# Reshaping a minibinder against a restriction endonuclease S subunit

The target, subunit S of a restriction endonuclease from Bacillota (possibly one domain of it): MALTKYKLGELLELTTETNEKLEYGPDSVRGMTITKEIIPTKADIKNTDLSKFLVVHPHEFVFNPRTHGKKIGFGYNRTDTAFLISWNNIAFRVKPQMKSVVMDEYLFLHFNRDEWDRKACFQSWGSSTEVFSWDALCEMGLYLPPLAIQQKYVDVYQAMLANQQSYEQGLEDLKLVCDAYIEELRRKVPCQKNWTVYQFI

The starting binder, 80 residues long: GDEEDTYEKLEERIDQAFDKLIKEDDEEERKESLPYLLDLLEELLELSKKSKKKNKKEYKKAFQFIKYRLESLFDDLEDN

A model of the two together, with the target as the first chain:
Amino acid sequence: MALTKYKLGELLELTTETNEKLEYGPDSVRGMTITKEIIPTKADIKNTDLSKFLVVHPHEFVFNPRTHGKKIGFGYNRTDTAFLISWNNIAFRVKPQMKSVVMDEYLFLHFNRDEWDRKACFQSWGSSTEVFSWDALCEMGLYLPPLAIQQKYVDVYQAMLANQQSYEQGLEDLKLVCDAYIEELRRKVPCQKNWTVYQFI
Amino acid sequence: GDEEDTYEKLEERIDQAFDKLIKEDDEEERKESLPYLLDLLEELLELSKKSKKKNKKEYKKAFQFIKYRLESLFDDLEDN
Repeated sequence: MALTKYKLGELLELTTETNEKLEYGPDSVRGMTITKEIIPTKADIKNTDLSKFLVVHPHEFVFNPRTHGKKIGFGYNRTDTAFLISWNNIAFRVKPQMKSVVMDEYLFLHFNRDEWDRKACFQSWGSSTEVFSWDALCEMGLYLPPLAIQQKYVDVYQAMLANQQSYEQGLEDLKLVCDAYIEELRRKVPCQKNWTVYQFI
Repeated sequence: GDEEDTYEKLEERIDQAFDKLIKEDDEEERKESLPYLLDLLEELLELSKKSKKKNKKEYKKAFQFIKYRLESLFDDLEDN
């Protein structure tokens, strides 16, 4: 199959479910980062009416239409449980009939690029409120290869990230060993001199 | 060294594959080029896993190169 260009509006649909029955409590509330991660909420929500919050189910996306320093807060629920997020965000999903056309993780990697943030913020220029709307998202496009190629792309990207995490953990472990060894040397040497502490990394 | 030469040769093959993808007018040929390009990026990734044990500079360069190429692929596919 050849590469096909889509507008995102052909692939995506809004979700509008709220927590009106209070099925989900405070422990389900999440926030988003500009690095496009879903994190536990940092807001004090003990007195907040959670019935207006959006419910984001597994395999659904959410973004903050108010831009922050040329970045768009964006998230994807890859877990097996729903979460709540503030009503002033926009939730959406891949249309059920388009799940044979685009993978959620491939689409998320598309949104996770700095170049995508630049293009999205450019689309919102001229807005007096600095808002990146659902309609603006729908007008953006992307080329889609076949699902097998999308899966391979995702696999390579995720392997790259896993490799980086393993590398960073190895450097941190080495630093801890080096710090412990230097501290052991300081205990064994009489306290007549200051030792130079070397930082690895 | 031989390891550095292997990196350079693989990165050159990846650059050539991207140049070919960008210049290719036939969408069926572009589609067939994508798996090959991703295979080459995966090869570089596997090489970088060995390098993080021996040569940290080559590892960091390879990571940045792979990330750049994966992320720029979206824009390169759109370029007519």

Binder helices 2 and 3 lie along a helical stretch of the target from I149 to Y167. Helix 3 also reaches a patch formed by the target's Y106, L109 and H110, with R113 and K119 nearby. Nothing here is measured in a lab: structures and outcomes alike are computed. Each step modifies the baseline, meaning the best design so far.

## 1. L38Y and L77T

The binder's L38 rests against the target's K152 and Y153, while its L77 touches the target's L3. With both changes, predicted binding falls sharply.

The variant cannot be placed reliably on the target. Tyrosine may crowd its site, or threonine may offer too little nonpolar surface; this pair cannot tell us which.

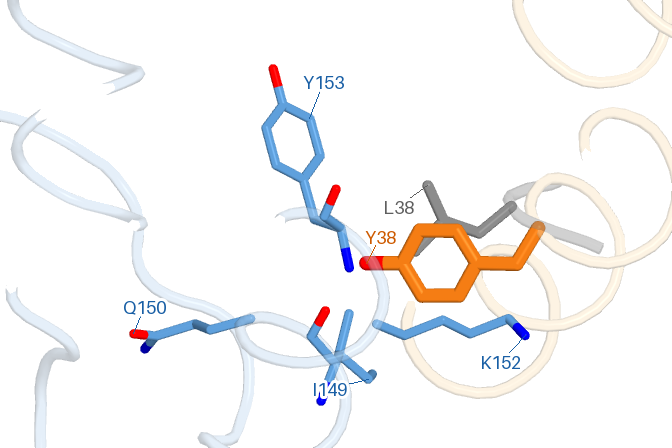
L38Y overlaid on the baseline pose near I149, K152 and Y153, with the old side chain gray, the new one orange and target residues blue. Each close-up shows one of several predicted models, with close polar atoms joined by dashes; the text counts only contacts that most of the models share.

## 2. E42M

The binder's E42 forms a salt bridge with the target's K152 and touches V156. For methionine here, the predicted direction is steeply downward.

M42 meets V156 and A159 but cannot pair with the lysine. Hydrogen bonds from binder S48, K52 and Y59 to target N163, S166 and Q164 also disappear. The salt bridge may help hold helix 2 in register.

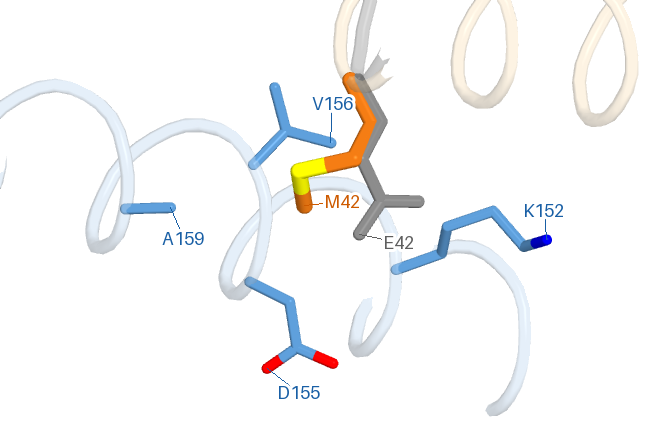
E42M beside target residues K152, D155, V156 and A159.

## 3. D75N

The binder's D75 pairs with the target's R113 and K119, though it also sits near the like-charged E115. The modelled effect of asparagine is reduced binding.

N75 hydrogen-bonds to R113 and touches E115, but the salt bridges are gone. Attraction to the basic residues apparently outweighs repulsion from the glutamate.

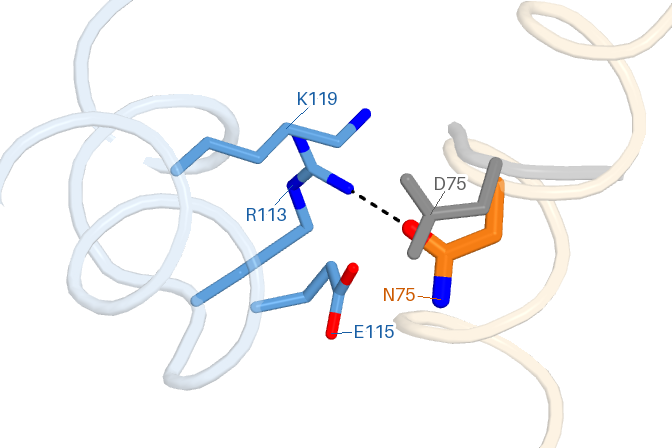
D75N among target residues R113, E115 and K119.

## 4. L45M and F74M

The binder's L45 lies against target A159, M160 and N163, and its F74 nestles among Y106, L109, H110, R113 and Y153. Were both to become methionine, we would expect a large loss of binding.

M74 keeps the same neighbours, while M45 loses N163. Binder E78 gains contacts around H110, L142 and Y143, but P35 leaves I149, and the S48 and K52 hydrogen bonds to N163 and S166 respectively vanish. Flexible methionines may seat the helices less well, though their separate effects are unresolved here.

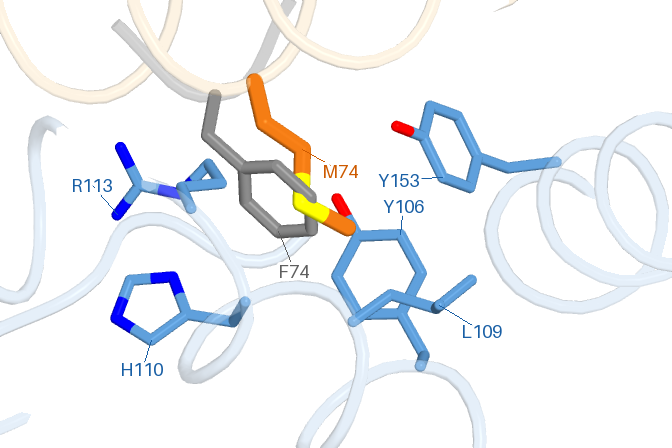
F74M among target residues Y106, L109, H110, R113 and Y153.

## 5. D39S and F74W

The binder's D39 makes a salt bridge with target K152, and F74 occupies the pocket beside Y106 and Y153. This pair sends predicted binding far down.

No dependable complex emerges. Serine gives up a charge pair and tryptophan may overfill the pocket, so either could be responsible.

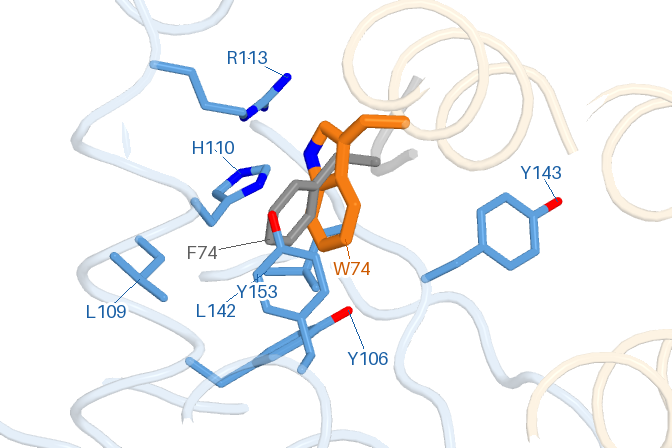
F74W superposed on the baseline pose near target Y106, H110, R113 and Y153.

## 6. L38K

This step changes only the binder's L38, the leucine against target K152 and Y153. Computed binding is greatly reduced.

The model finds no convincing placement. Lysine would bring a positive charge next to K152 and disturb a nonpolar contact, both plausible reasons.

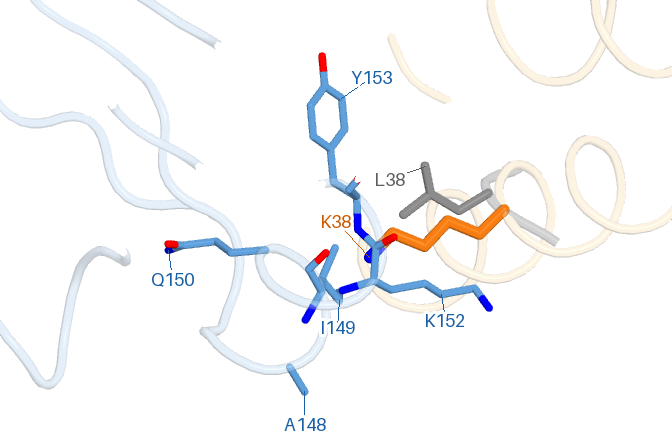
L38K laid onto the baseline pose beside target I149, K152 and Y153.

## 7. I66Y and K67Y

The binder's I66 and K67 both touch the target's M160. Were they to become tyrosines, the predicted result would be much weaker binding.

The binder's position becomes uncertain. Adjacent aromatic rings may be too bulky around M160, although neither is tested alone.

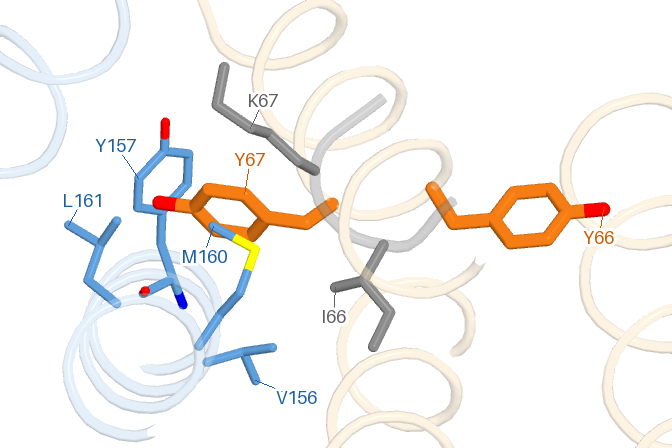
I66Y and K67Y overlaid on the baseline pose near target V156, Y157, M160 and L161.

## 8. L45M

Here the binder's L45, against target A159, M160 and N163, changes by itself. Predicted binding goes down.

M45 trades N163 for V156, and binder Y59 loses its hydrogen bond to Q164. Branched leucine probably fits this surface better. The loss is smaller than in step 4, suggesting that F74M added to the damage there.

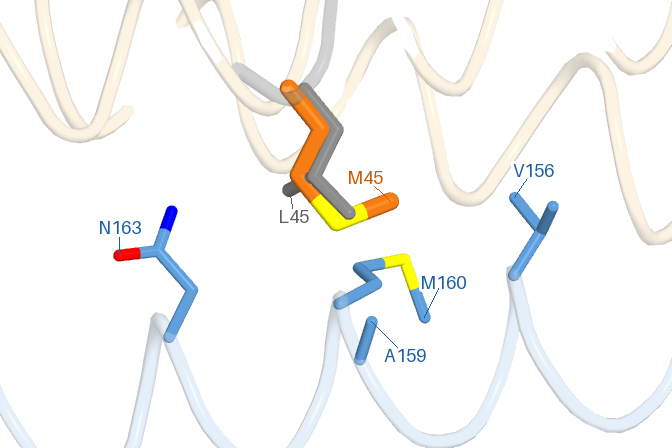
L45M beside target residues V156, A159, M160 and N163.

## 9. F74R and L77T

The binder's F74 sits in the pocket lined by target Y106, L109 and Y153, and L77 touches L3. Together, the changes are predicted to weaken binding severely.

There is no trustworthy structure to inspect. Arginine would put a positive charge in a largely nonpolar pocket beside R113, but L77T, shared with step 1, may also contribute.

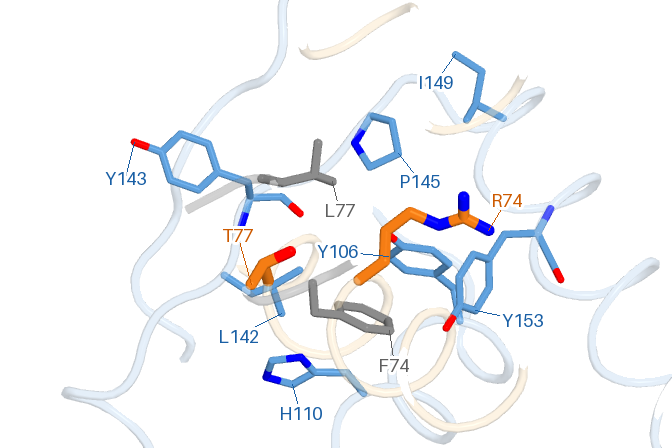
F74R and L77T superposed on the baseline pose near target Y106, H110, Y143 and Y153.

## 10. F63Q

The binder's F63 leans on the target's M160 and Q164. With glutamine in its place, we would expect improved binding, and this variant becomes the baseline.

Q63 hydrogen-bonds to N163 and to the backbone of M160. An amide seems to suit this polar end of the site better than a ring. Binder Y59 loses its bond to Q164 here too, so that loss alone is unlikely to explain steps 2 and 8.

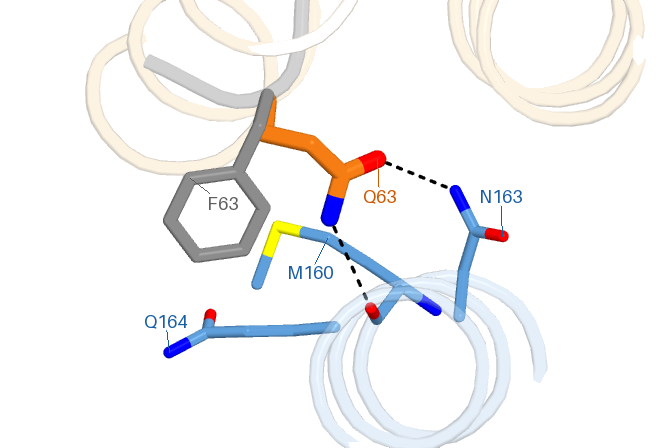
F63Q beside target residues M160, N163 and Q164.

## 11. L45Y and L77F

The binder's L45 contacts target A159, M160 and N163, and L77 contacts L3. With aromatic rings at both positions, predicted binding drops far below the new baseline.

The model cannot settle on a complex. Either ring may need more room than its leucine leaves.

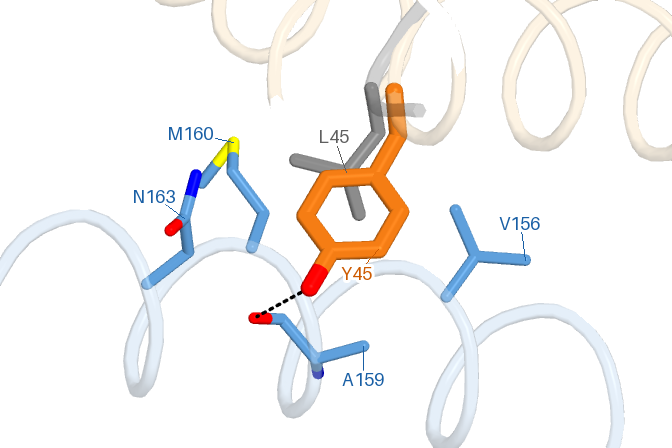
L45Y near target residues V156, A159, M160 and N163.

## 12. E71S

The binder's E71 lies against target R113 and hydrogen-bonds to Y157. The computed effect of serine is a large reduction in binding.

S71 only grazes R113 and Y153, and the bond to Y157 is gone. Glutamate's reach, and perhaps its charge near the arginine, appear important.

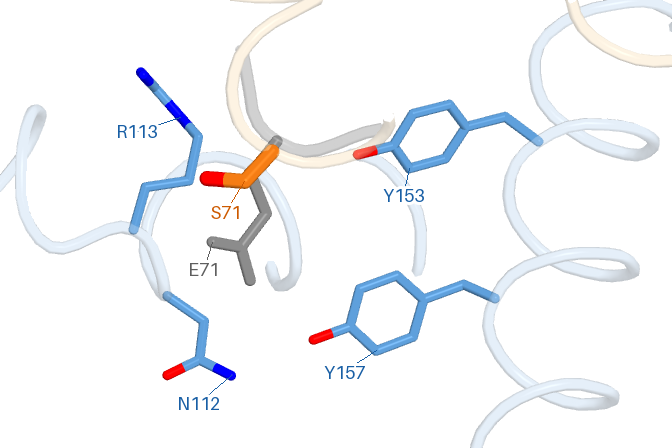
E71S near target residues R113, Y153 and Y157.

## 13. K67G

The binder's K67 rests on the target's M160. Were it to become glycine, the model predicts a loss of binding.

G67 hardly reaches M160. Lysine's aliphatic stem probably helps cover the methionine, and glycine may also loosen helix 3.

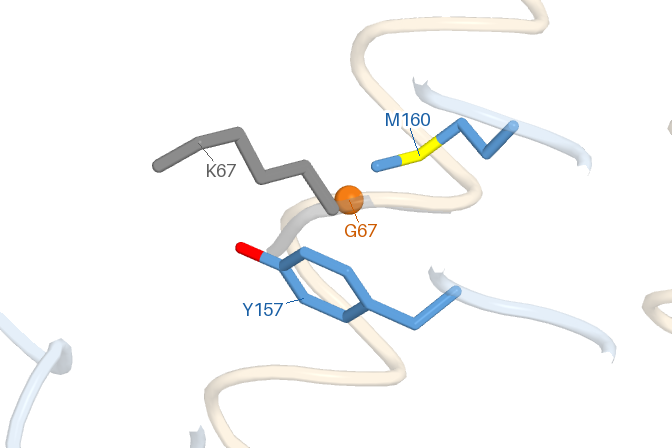
K67G beside target residues Y157 and M160.

## 14. L41N and K56R

Both binder residues are peripheral: L41 brushes target V156, and K56 brushes Y167 and I201. For this pair, predicted binding heads sharply downward.

No reliable placement results, which such faint contacts do not explain. Asparagine might disturb the binder's own fold, but neither change is isolated.

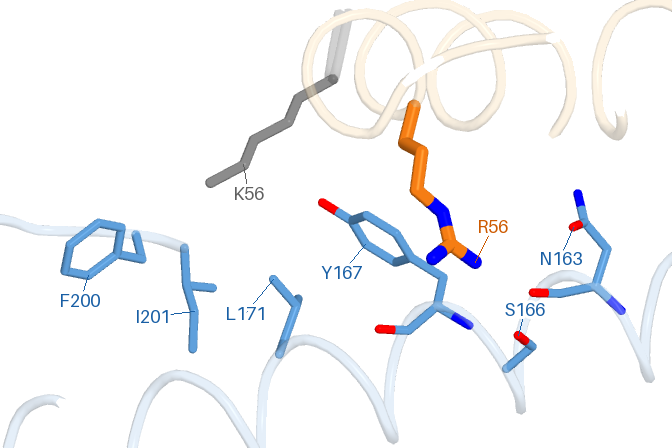
K56R overlaid on the baseline pose near target S166, Y167 and I201.

## 15. Q63A

The binder's Q63, from step 10, hydrogen-bonds to target N163 and the M160 backbone. Alanine leaves modelled binding far below the baseline.

A63 scarcely meets M160, and binder S48 also loses its bond to N163. New contacts from binder L34, K56 and Y59 to P145, Y167 and N163 do not compensate. Glutamine's advantage therefore likely comes from its reach and hydrogen bonding, beyond simply removing the ring.

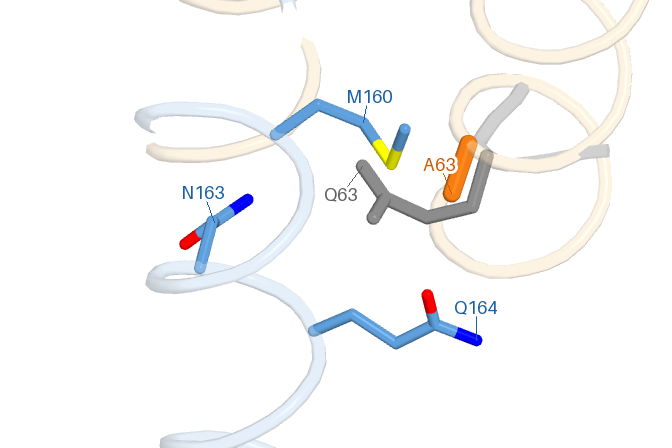
Q63A beside target residues M160, N163 and Q164.

## 16. F74G

The binder's F74 contacts target Y106, L109, H110, R113 and Y153. With glycine here, we would expect a large loss of binding.

The binder no longer has a well-defined position. Glycine would empty the pocket and may destabilize the helix. This single change supports reading F74 as an anchor.

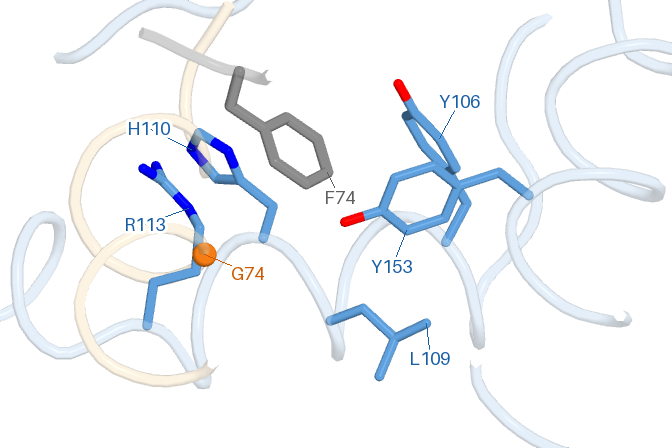
F74G laid onto the baseline pose among target Y106, L109, H110, R113 and Y153.

## 17. K31L and Y59F

In the baseline, binder K31 touches target M1, and Y59 lies against Y167. Predicted binding goes up with this pair, and both changes are kept.

L31 contacts M1, A2, P145, P146 and I149, a nonpolar cluster that should suit leucine. F59 meets N163, Q164 and Y167, shedding a hydroxyl that had already lost its bond to Q164. Binder K52 gives up its hydrogen bond to N163. Either change, or both, could account for the gain.

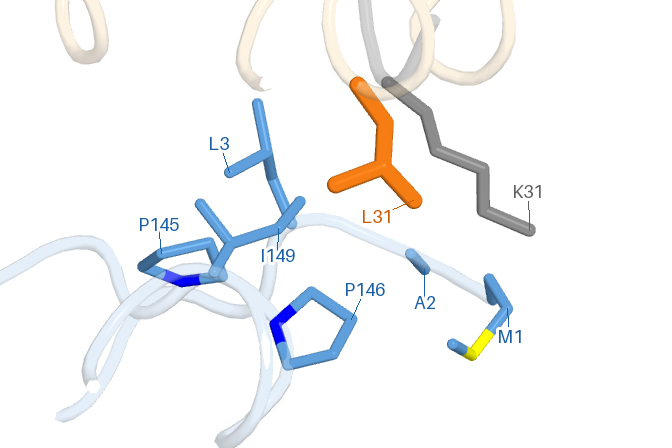
K31L among target residues M1, A2, P145, P146 and I149.

## The resulting design

The best design carries K31L, Y59F and F63Q. It is predicted to bind better than the start, with a confidently modelled interface.

Its sequence: GDEEDTYEKLEERIDQAFDKLIKEDDEEERLESLPYLLDLLEELLELSKKSKKKNKKEFKKAQQFIKYRLESLFDDLEDN

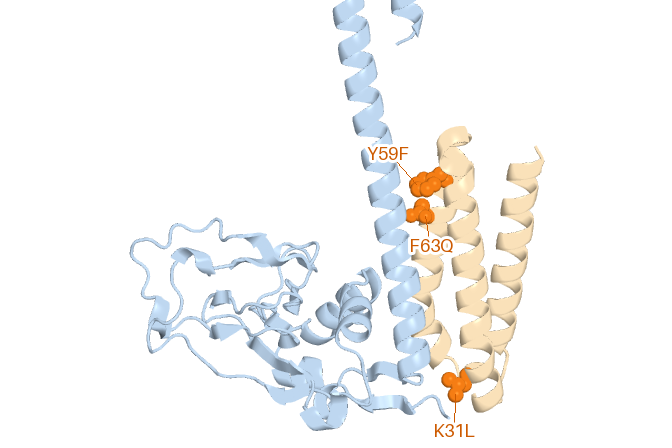
The final complex, with the target pale blue, the binder pale orange and side chains that differ from the start as orange spheres.

## What this target wants

The predictions favor a closely fitted nonpolar core: binder F74 in the pocket around target Y106, L109 and Y153, L38 against K152 and Y153, and L45 against A159 and M160. Binder L70 also lies in this core, though it is untested.

Around it, they favor acidic binder residues: E42 facing target K152, E71 reaching R113 and Y157, and D75 between R113 and K119. Position 63 does best with glutamine bonding to N163 and the M160 backbone, and position 67 seems to need a side chain that covers M160. L31 and F59, at opposite ends of the site, are favored as a pair.

The predictions argue against neutralizing those acids, placing lysine at 38 or methionine at 45, and trimming 63, 67 or 74 to tiny residues. Larger aromatics in the core also fare poorly, although that evidence comes only from paired changes.